Biochemist: A loop histidine, the first in an HxGH motif, marks this site on our target, archaeal phosphopantetheine adenylyltransferase.

Target: MKVAVGGTFSPIHDGHIRLLKTALSKGTHIVIGLTSDKMASDKKGKIENFEKRKNKLKSKLEEIKTNTKWDIVKINSPIGVTLDERFDAIVVTPETIHNAEKINKKRKENGLEELKIIKVDLVLAEDGKPISSTRIRQNEIDKHGNLVKKERRP

Starting minibinder: NEEEEEEEEEEALLAKFRLVKELREEGKLTSEELSDIQFDAYAEFAEKNGYSEDQFIFAAMFTGDF

Predicted structure:
């Protein structure tokens, strides 16, 4: 089963780890689409460049110690691919599951088999809200969802 | 030419992405609304330029805050 996973992964957090582990456990080949710097649209300079993001993602995948084949591909356009590959499954969160349903509607209309939808629940931070890369970049939480303790002055 | 037109449309799409992301950061959209708007724009661009469902599958996963 060939599984599509996508994201910016900046920074990688426990939500991303759950997502990757789930994809690796369900598929035989995982293709991870990693956004280019252009696609990340980071005018505020808060997102690491593509090579740093790729190296950190690769290191995390190696730490998981999976036997599942995985590849990281660069996504240079809004469409996301020059890949001429067929996928069996797509990984989504509650935030993005509607997008996968829309894709499957179009596939069904075109006489294609529907993609298997692998929904991965969000990991909650200490405050009960989802861990997200945006919150980490804003220094609200760390990658494990712990609230960032502001430095106190004597 | 067609390459220049597609590139201009692509840049406009990315500009829209940044705009709706800013609206989300300002609290004017939910994360689901952000994801919906971004994905619908991808799908429209893909259909106009003849991209297949497999070619824009990753776009389903780039949207939102995650």
């Amino acid at each position: 089963m060939k599984v599509a996973v996508g994201g910016t992964f900046s920074p990688i957090h426990d939500g991303h780890i759950r997502l990757l582990k789930t994809a690796l456990s369900k598929g035989t080949h995982i293709v991870i689409g990693l956004t280019s710097d252009k696609m990340a649209s980071d005018k505020k300079g808060k997102i690491e460049n593509f090579e740093k993001r790729k190296n950190k993602l690769k290191s995390k995948l190696e730490e998981i110690k999976t036997n599942t084949k995985w590849d990281i591909v660069k996504i240079n356009s809004p469409i996301g691919v020059t890949l001429d590959e067929r996928f069996d499954a797509i990984v989504v969160t509650p935030e993005t599951i509607h997008n996968a349903e829309k894709i499957n509607k179009k596939r069904k209309e075109n006489g294609l088999e529907e993609l298997k939808i692998i929904k991965v629940d969000l990991v909650l931070a200490e405050d009960g809200k989802p861990i997200s890369s945006t919150r980490i970049r804003q220094n609200e939480i760390d990658k494990h969802g712990n609230l960032v303790k502001k430095e106190r002055r004597p | 030419n067609e390459e220049e037109e597609e590139e201009e449309e692509e840049e406009a799409l990315l500009a829209k992405f940044r705009l709706v992301k800013e609206l989300r950061e300002e609290g004017k959209l939910t994360s689901e609304e952000l994801s919906d708007i971004q994905f619908d724009a991808y799908a429209e661009f893909a259909e106009k330029n003849g991209y297949s469902e497999d070619q824009f599958i990753f776009a389903a996963m780039f949207t939102g805050d995650f």

Structural biologist: Every structure and effect here is computed, with nothing measured at the bench. Positions refer to the binder; lettered residues, like H13, belong to the target.

Biochemist: Tell me if F to H at position 39, D to R at 65 and F to L at 66 compromise binding.

Structural biologist: Position 39 touches N99, K102 and I103, 65 neighbors E95, and 66 nestles among H13, H16 and L19. Yes, predicted binding is severely compromised. No reliable pose emerges to explain why.

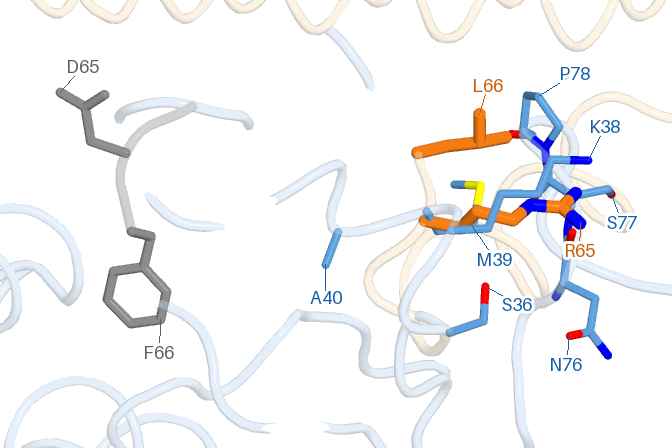
F to L at position 66 and D to R at 65, overlaid on the earlier pose near K38 and P78, with old side chains gray, new orange and target residues blue. Dashes in these pictures mark polar contacts in a single prediction; the text follows the consensus of the predictions, so the two can differ.

Biochemist: Should I expect a boost from R to K at position 18, A to Q at 60 and F to Y at 66?

Structural biologist: The originals touch S41, N99 and the H13 pocket, respectively. No, expect a decline. Placement is uncertain, though larger residues at 60 and 66 may crowd the site.

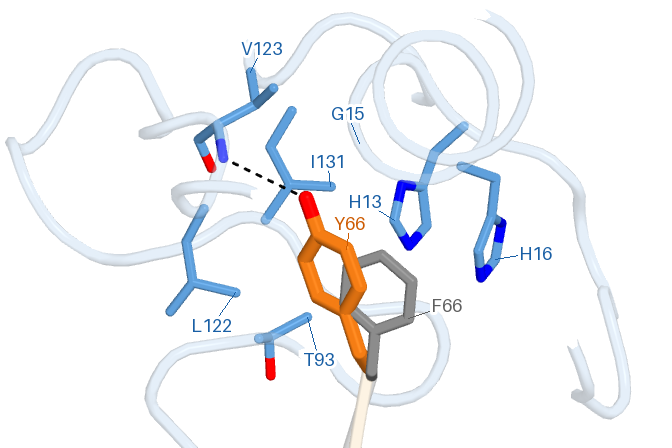
F to Y at position 66, near H13, H16 and L122.

Biochemist: Would Y to F at position 42, G to N at 64 and D to T at 65 improve our hit?

Structural biologist: Tyrosine touches M39 and P78; the others border E95. No, a large predicted setback, without a trustworthy pose. Losing glycine may restrict the tail.

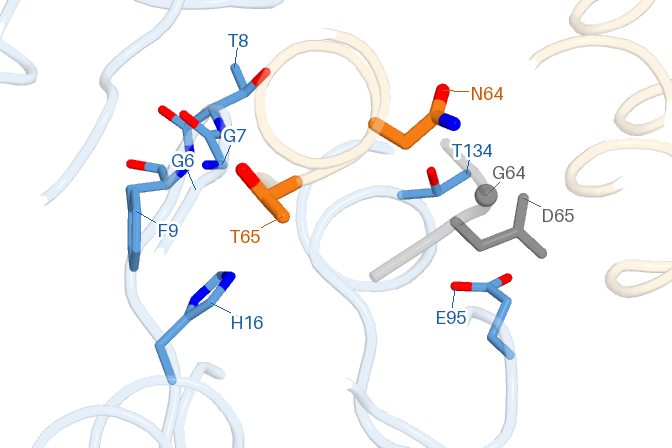
G to N at position 64 and D to T at 65, overlaid on the earlier pose near E95.

Biochemist: Do Y to L at position 51 and M to S at 61 compromise binding?

Structural biologist: Tyrosine touches I79; methionine, in helix 3, meets the strands around G6 and I90. They don't; predicted binding strengthens, making this mutant our baseline. Leucine contacts P78, and serine hydrogen-bonds to G6's backbone, possibly satisfying a buried polar group.

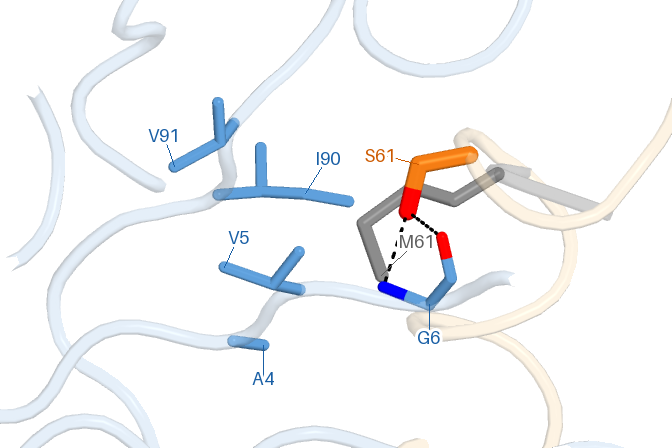
M to S at position 61, near G6 and I90.

Biochemist: Should L to M at position 14, F to Q at 45 and F to L at 58 boost binding?

Structural biologist: Position 14 touches K38 and M39, 45 covers P78 and I79, and 58 fills a hydrophobic pocket. No, expect a decline. Methionine keeps its partners, but glutamine only grazes and leucine misses V5 and V73, probably loosening the packing.

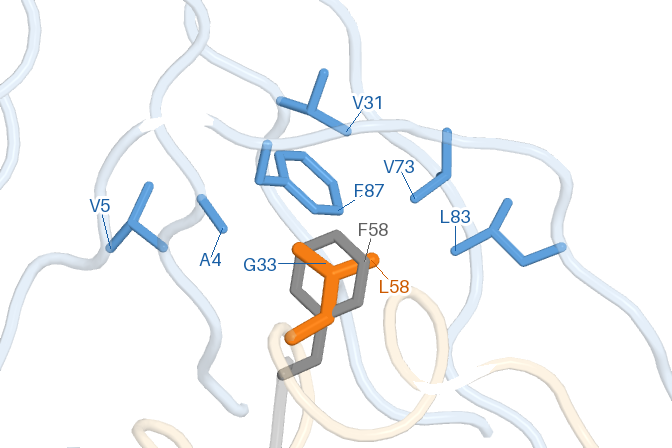
F to L at position 58, near V5 and V73.

Biochemist: Would R to D at position 18, S to G at 31 and D to I at 36 improve things?

Structural biologist: Arginine skims S41 and K43, serine hydrogen-bonds to E95, and aspartate pairs with K102. Yes, a predicted improvement, and our new baseline. Position 18 hydrogen-bonds to S41, glycine nearly releases E95, and isoleucine meets H98. Negative charge near K43 may help.

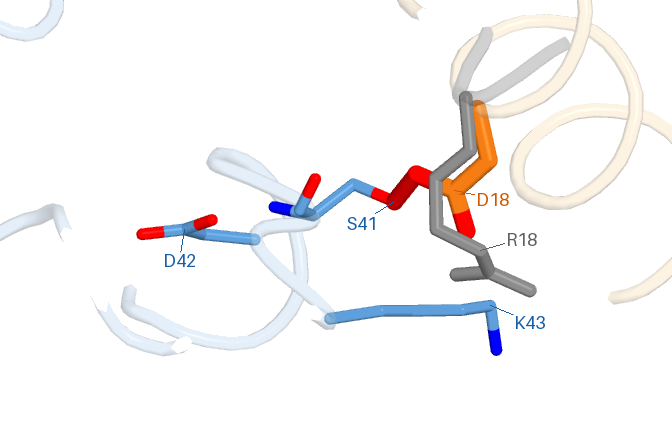
R to D at position 18, near S41 and K43.

Biochemist: Tell me if D to V at position 54, F to L at 56 and F to A at 62 compromise binding.

Structural biologist: Position 54 pairs with R107, 56 brushes I103, and 62 touches G6, G7, T35, M39 and I75. They don't; modelled binding strengthens, and all three join the baseline. Valine meets L83, E85 and F87, leucine still brushes I103, and alanine keeps only G6. Less bulk may seat helix 3 better.

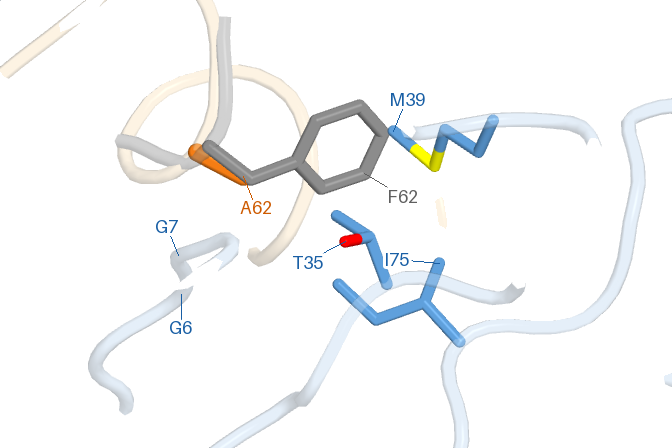
F to A at position 62, near G6 and M39.

Biochemist: Should I expect gains from E to K at position 7, L to H at 14 and Q to G at 55?

Structural biologist: Leucine touches K38; glutamate grazes I79, and glutamine V81. No, expect a decline. Histidine hydrogen-bonds to D42, but lysine finds no steady partner, and glycine may destabilize helix 3.

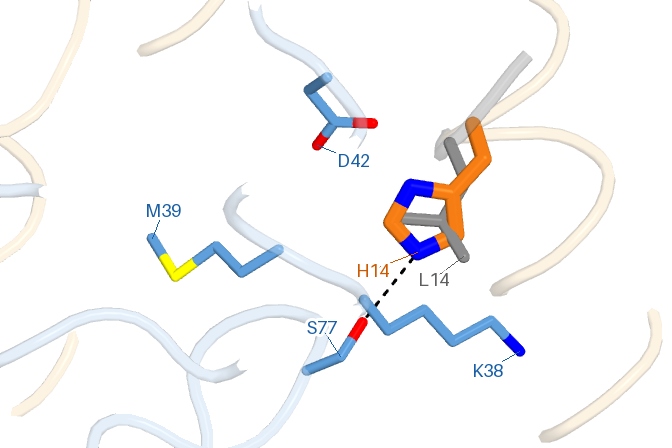
L to H at position 14, near K38 and D42.

Biochemist: Would L to H at position 14 and Q to G at 55 improve the baseline alongside A to V at 43?

Structural biologist: The first two border K38 and V81; alanine lacks lasting contacts. No, a predicted setback. Histidine again reaches D42, while valine skims K106. Either repeated substitution could be responsible.

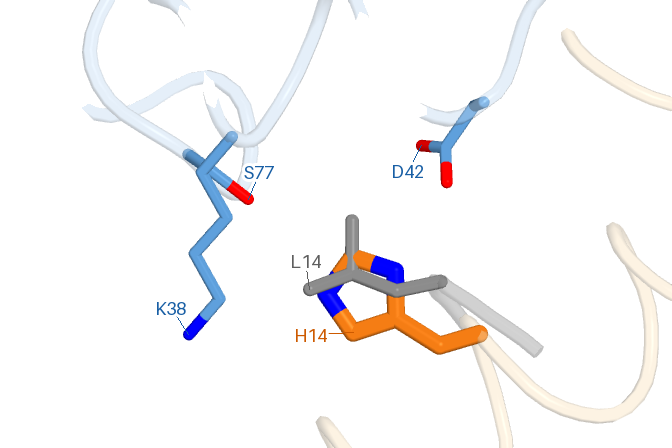
L to H at position 14, near D42 and S77.

Biochemist: Do F to L at position 39, L to I at 51 and F to Y at 58 compromise binding?

Structural biologist: Position 39 spans N99, K102 and I103, 51 touches P78, and 58 occupies its pocket. Yes, predicted binding drops sharply. Leucine keeps only N99, isoleucine disengages, and tyrosine misses V5 and L83, suggesting too little hydrophobic burial.

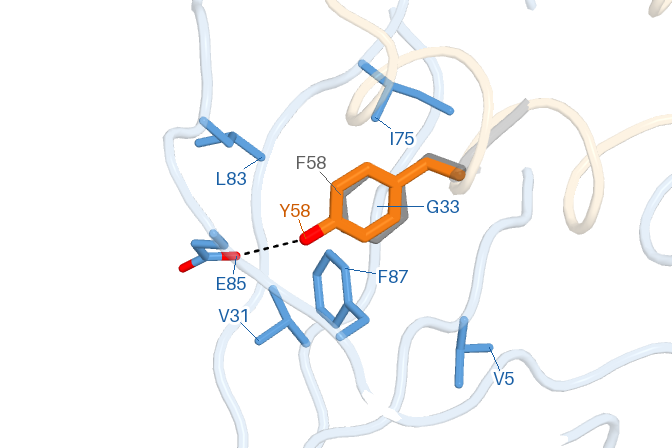
F to Y at position 58, near V5 and L83.

Biochemist: Should F to Y at position 58 boost binding alongside I to S at 36 and V to D at 54?

Structural biologist: Phenylalanine and valine share L83 and F87; isoleucine touches H98. No, expect little change, so the baseline stays. Aspartate retains L83, while tyrosine hydrogen-bonds to E85 and serine to K102, perhaps offsetting lost packing.

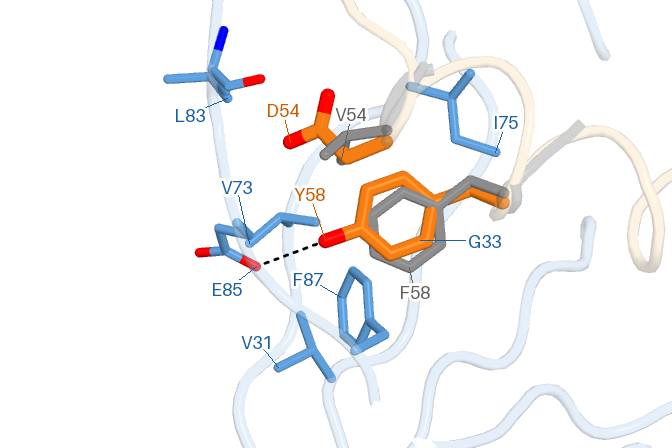
F to Y at position 58 and V to D at 54, near L83 and E85.

Biochemist: Would E to A at position 7, E to R at 53 and Q to E at 55 improve our hit?

Structural biologist: Position 53 forms a salt bridge with R107; the others make glancing contacts. No, a computed setback. Position 55 bonds to N76's backbone, but arginine forfeits the bridge and probably repels that basic patch.

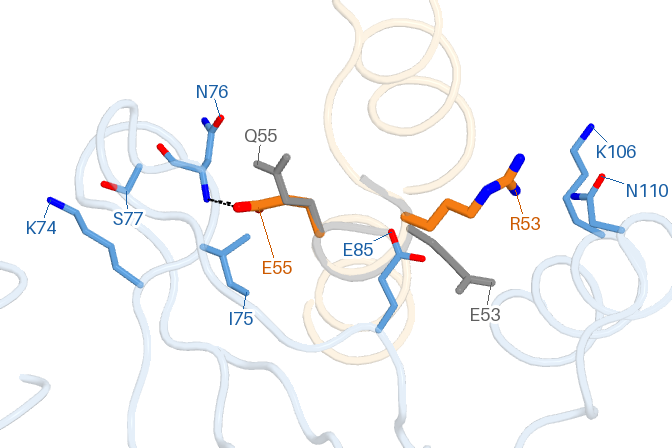
Q to E at position 55 and E to R at 53, near N76 and K106.

Biochemist: Tell me if L to H at position 14 and A to R at 41 compromise binding.

Structural biologist: Leucine touches K38; alanine has no regular partner. Yes, severely, in the prediction. Both replacements behave like their predecessors, and although position 61 loses I90 and V91, the cause is unclear.

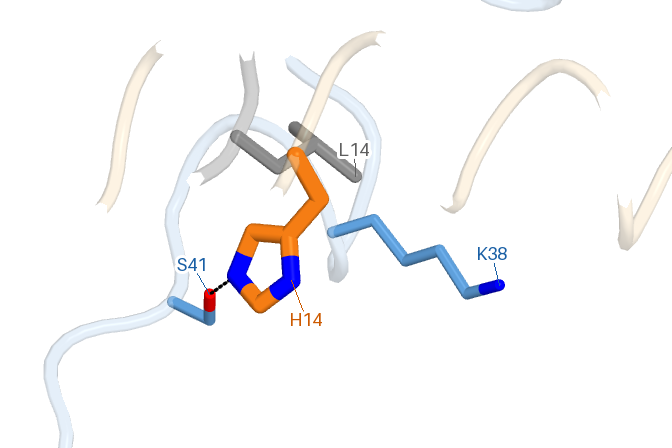
L to H at position 14, near K38 and S41.

Biochemist: Should E to D at position 7, G to P at 31 and A to P at 62 boost binding?

Structural biologist: The first two graze I79 and E95; alanine rests against G6. No, expect a steep decline. Aspartate disengages, while the prolines meet E95 and L19. Positions 60 and 63 lose hydrogen bonds to N99, suggesting backbone distortion.

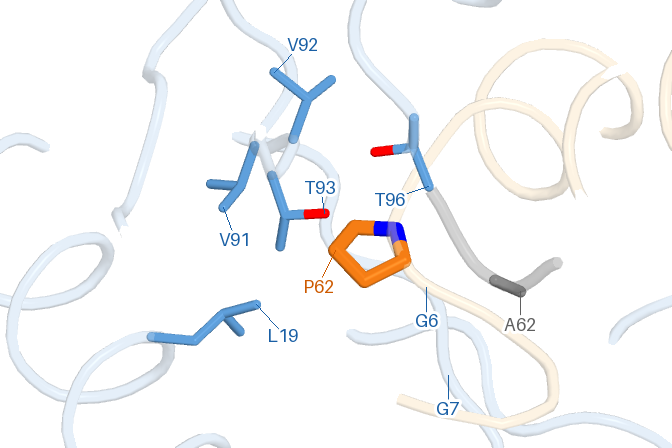
A to P at position 62, near G7 and L19.

Biochemist: Would I to M at position 57 and A to K at 60 improve the baseline?

Structural biologist: Isoleucine touches I90, I103 and L115; alanine meets N99. No, a major predicted setback. Methionine adds F87 and lysine reaches I90 and V92, where burying its charge is probably costly.

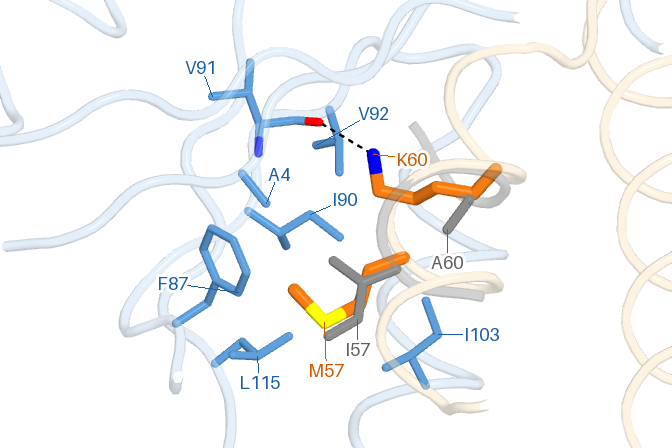
A to K at position 60 and I to M at 57, near I90 and V92.

Biochemist: Do E to M at position 25, F to K at 45 and E to D at 53 compromise binding?

Structural biologist: The glutamates pair with K44 and R107; phenylalanine covers P78 and I79. Yes, modelled binding suffers greatly. Both salt bridges and that hydrophobic cover vanish, plausibly explaining the loss.

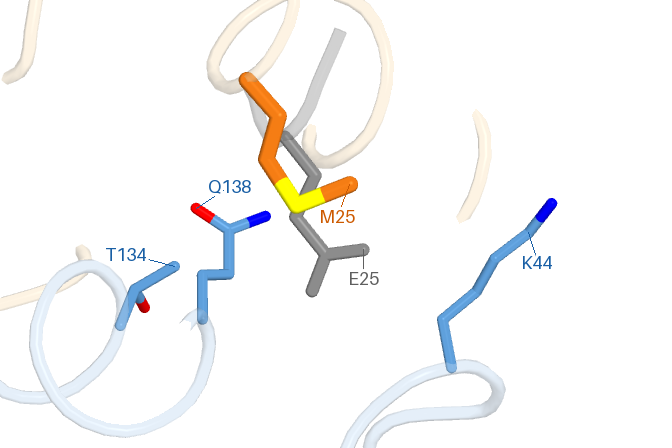
E to M at position 25, near K44 and Q138.

Biochemist: Should I expect a boost from A to E at position 62 and D to N at 65?

Structural biologist: Alanine touches G6; aspartate hydrogen-bonds to S133 and T134. No, expect a large decline. Asparagine shifts to T8, and glutamate presses against G6 and G7, probably burying an unpaired charge.

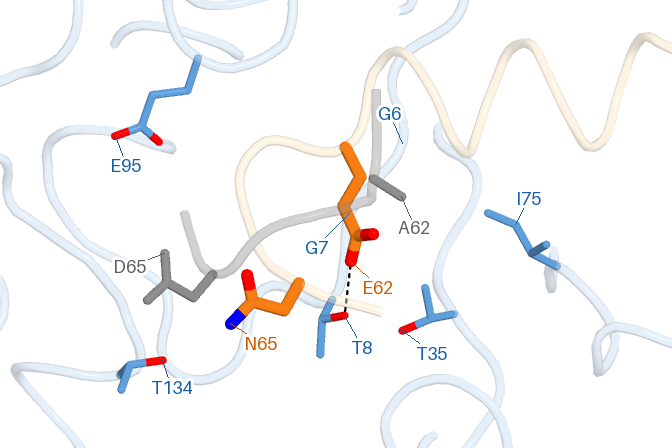
A to E at position 62 and D to N at 65, near G7 and T134.

Biochemist: Would E to P at position 7, E to R at 25 and E to T at 32 improve things?

Structural biologist: Position 7 skims I79, 25 pairs with K44, and 32 hydrogen-bonds to H98. No, it's a predicted lateral change; the baseline stays. Proline and threonine touch little, but arginine pairs with D42, perhaps compensating.

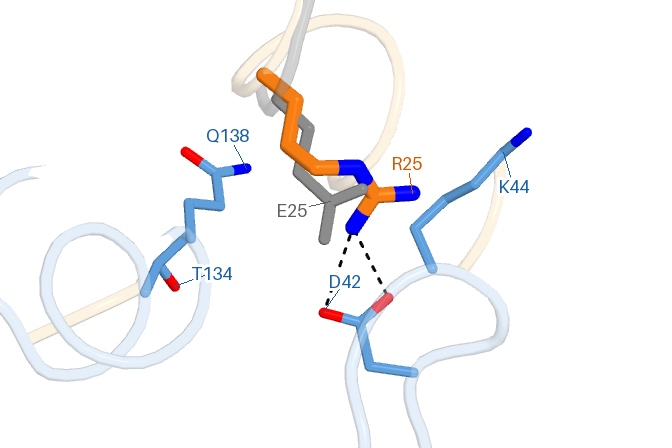
E to R at position 25, near D42 and K44.

Biochemist: Tell me if L to F at position 13 and A to L at 62 compromise binding.

Structural biologist: The originals touch P78 and G6. Yes, predicted binding is heavily compromised. Phenylalanine loses P78, while leucine adds G7, T35 and I75, possibly displacing helix 3.

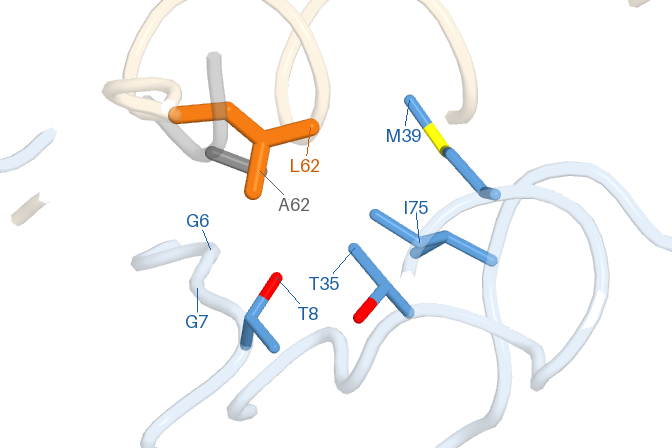
A to L at position 62, near G7 and I75.

Biochemist: Which design comes out best?

Structural biologist: The baseline, carrying substitutions at positions 18, 31, 36, 51, 54, 56, 61 and 62, is predicted to far surpass the start: NEEEEEEEEEEALLAKFDLVKELREEGKLTGEELSIIQFDAYAEFAEKNGLSEVQLIFAASATGDF

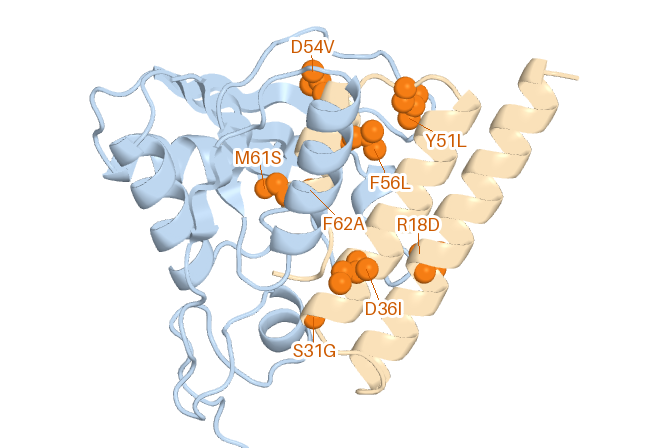
The final complex, with target pale blue, binder pale orange and substituted side chains as orange spheres.

Biochemist: What does this target want?

Structural biologist: Substitutions come in groups, so individual preferences are inferences. The predictions favor phenylalanine at 39 against I103, at 45 over P78 and I79, at 66 beside H13, and at 58 in the hydrophobic pocket, where tyrosine can be tolerated. They favor aliphatic residues at 14 and 57, glutamate at 53 facing R107, and aspartate at 65 beside T134.

Above all, they favor small residues at 60 through 62: alanine, a serine bonding to the target's backbone, and alanine. They disfavor bulk, charge or proline in that stretch, even when these add contacts.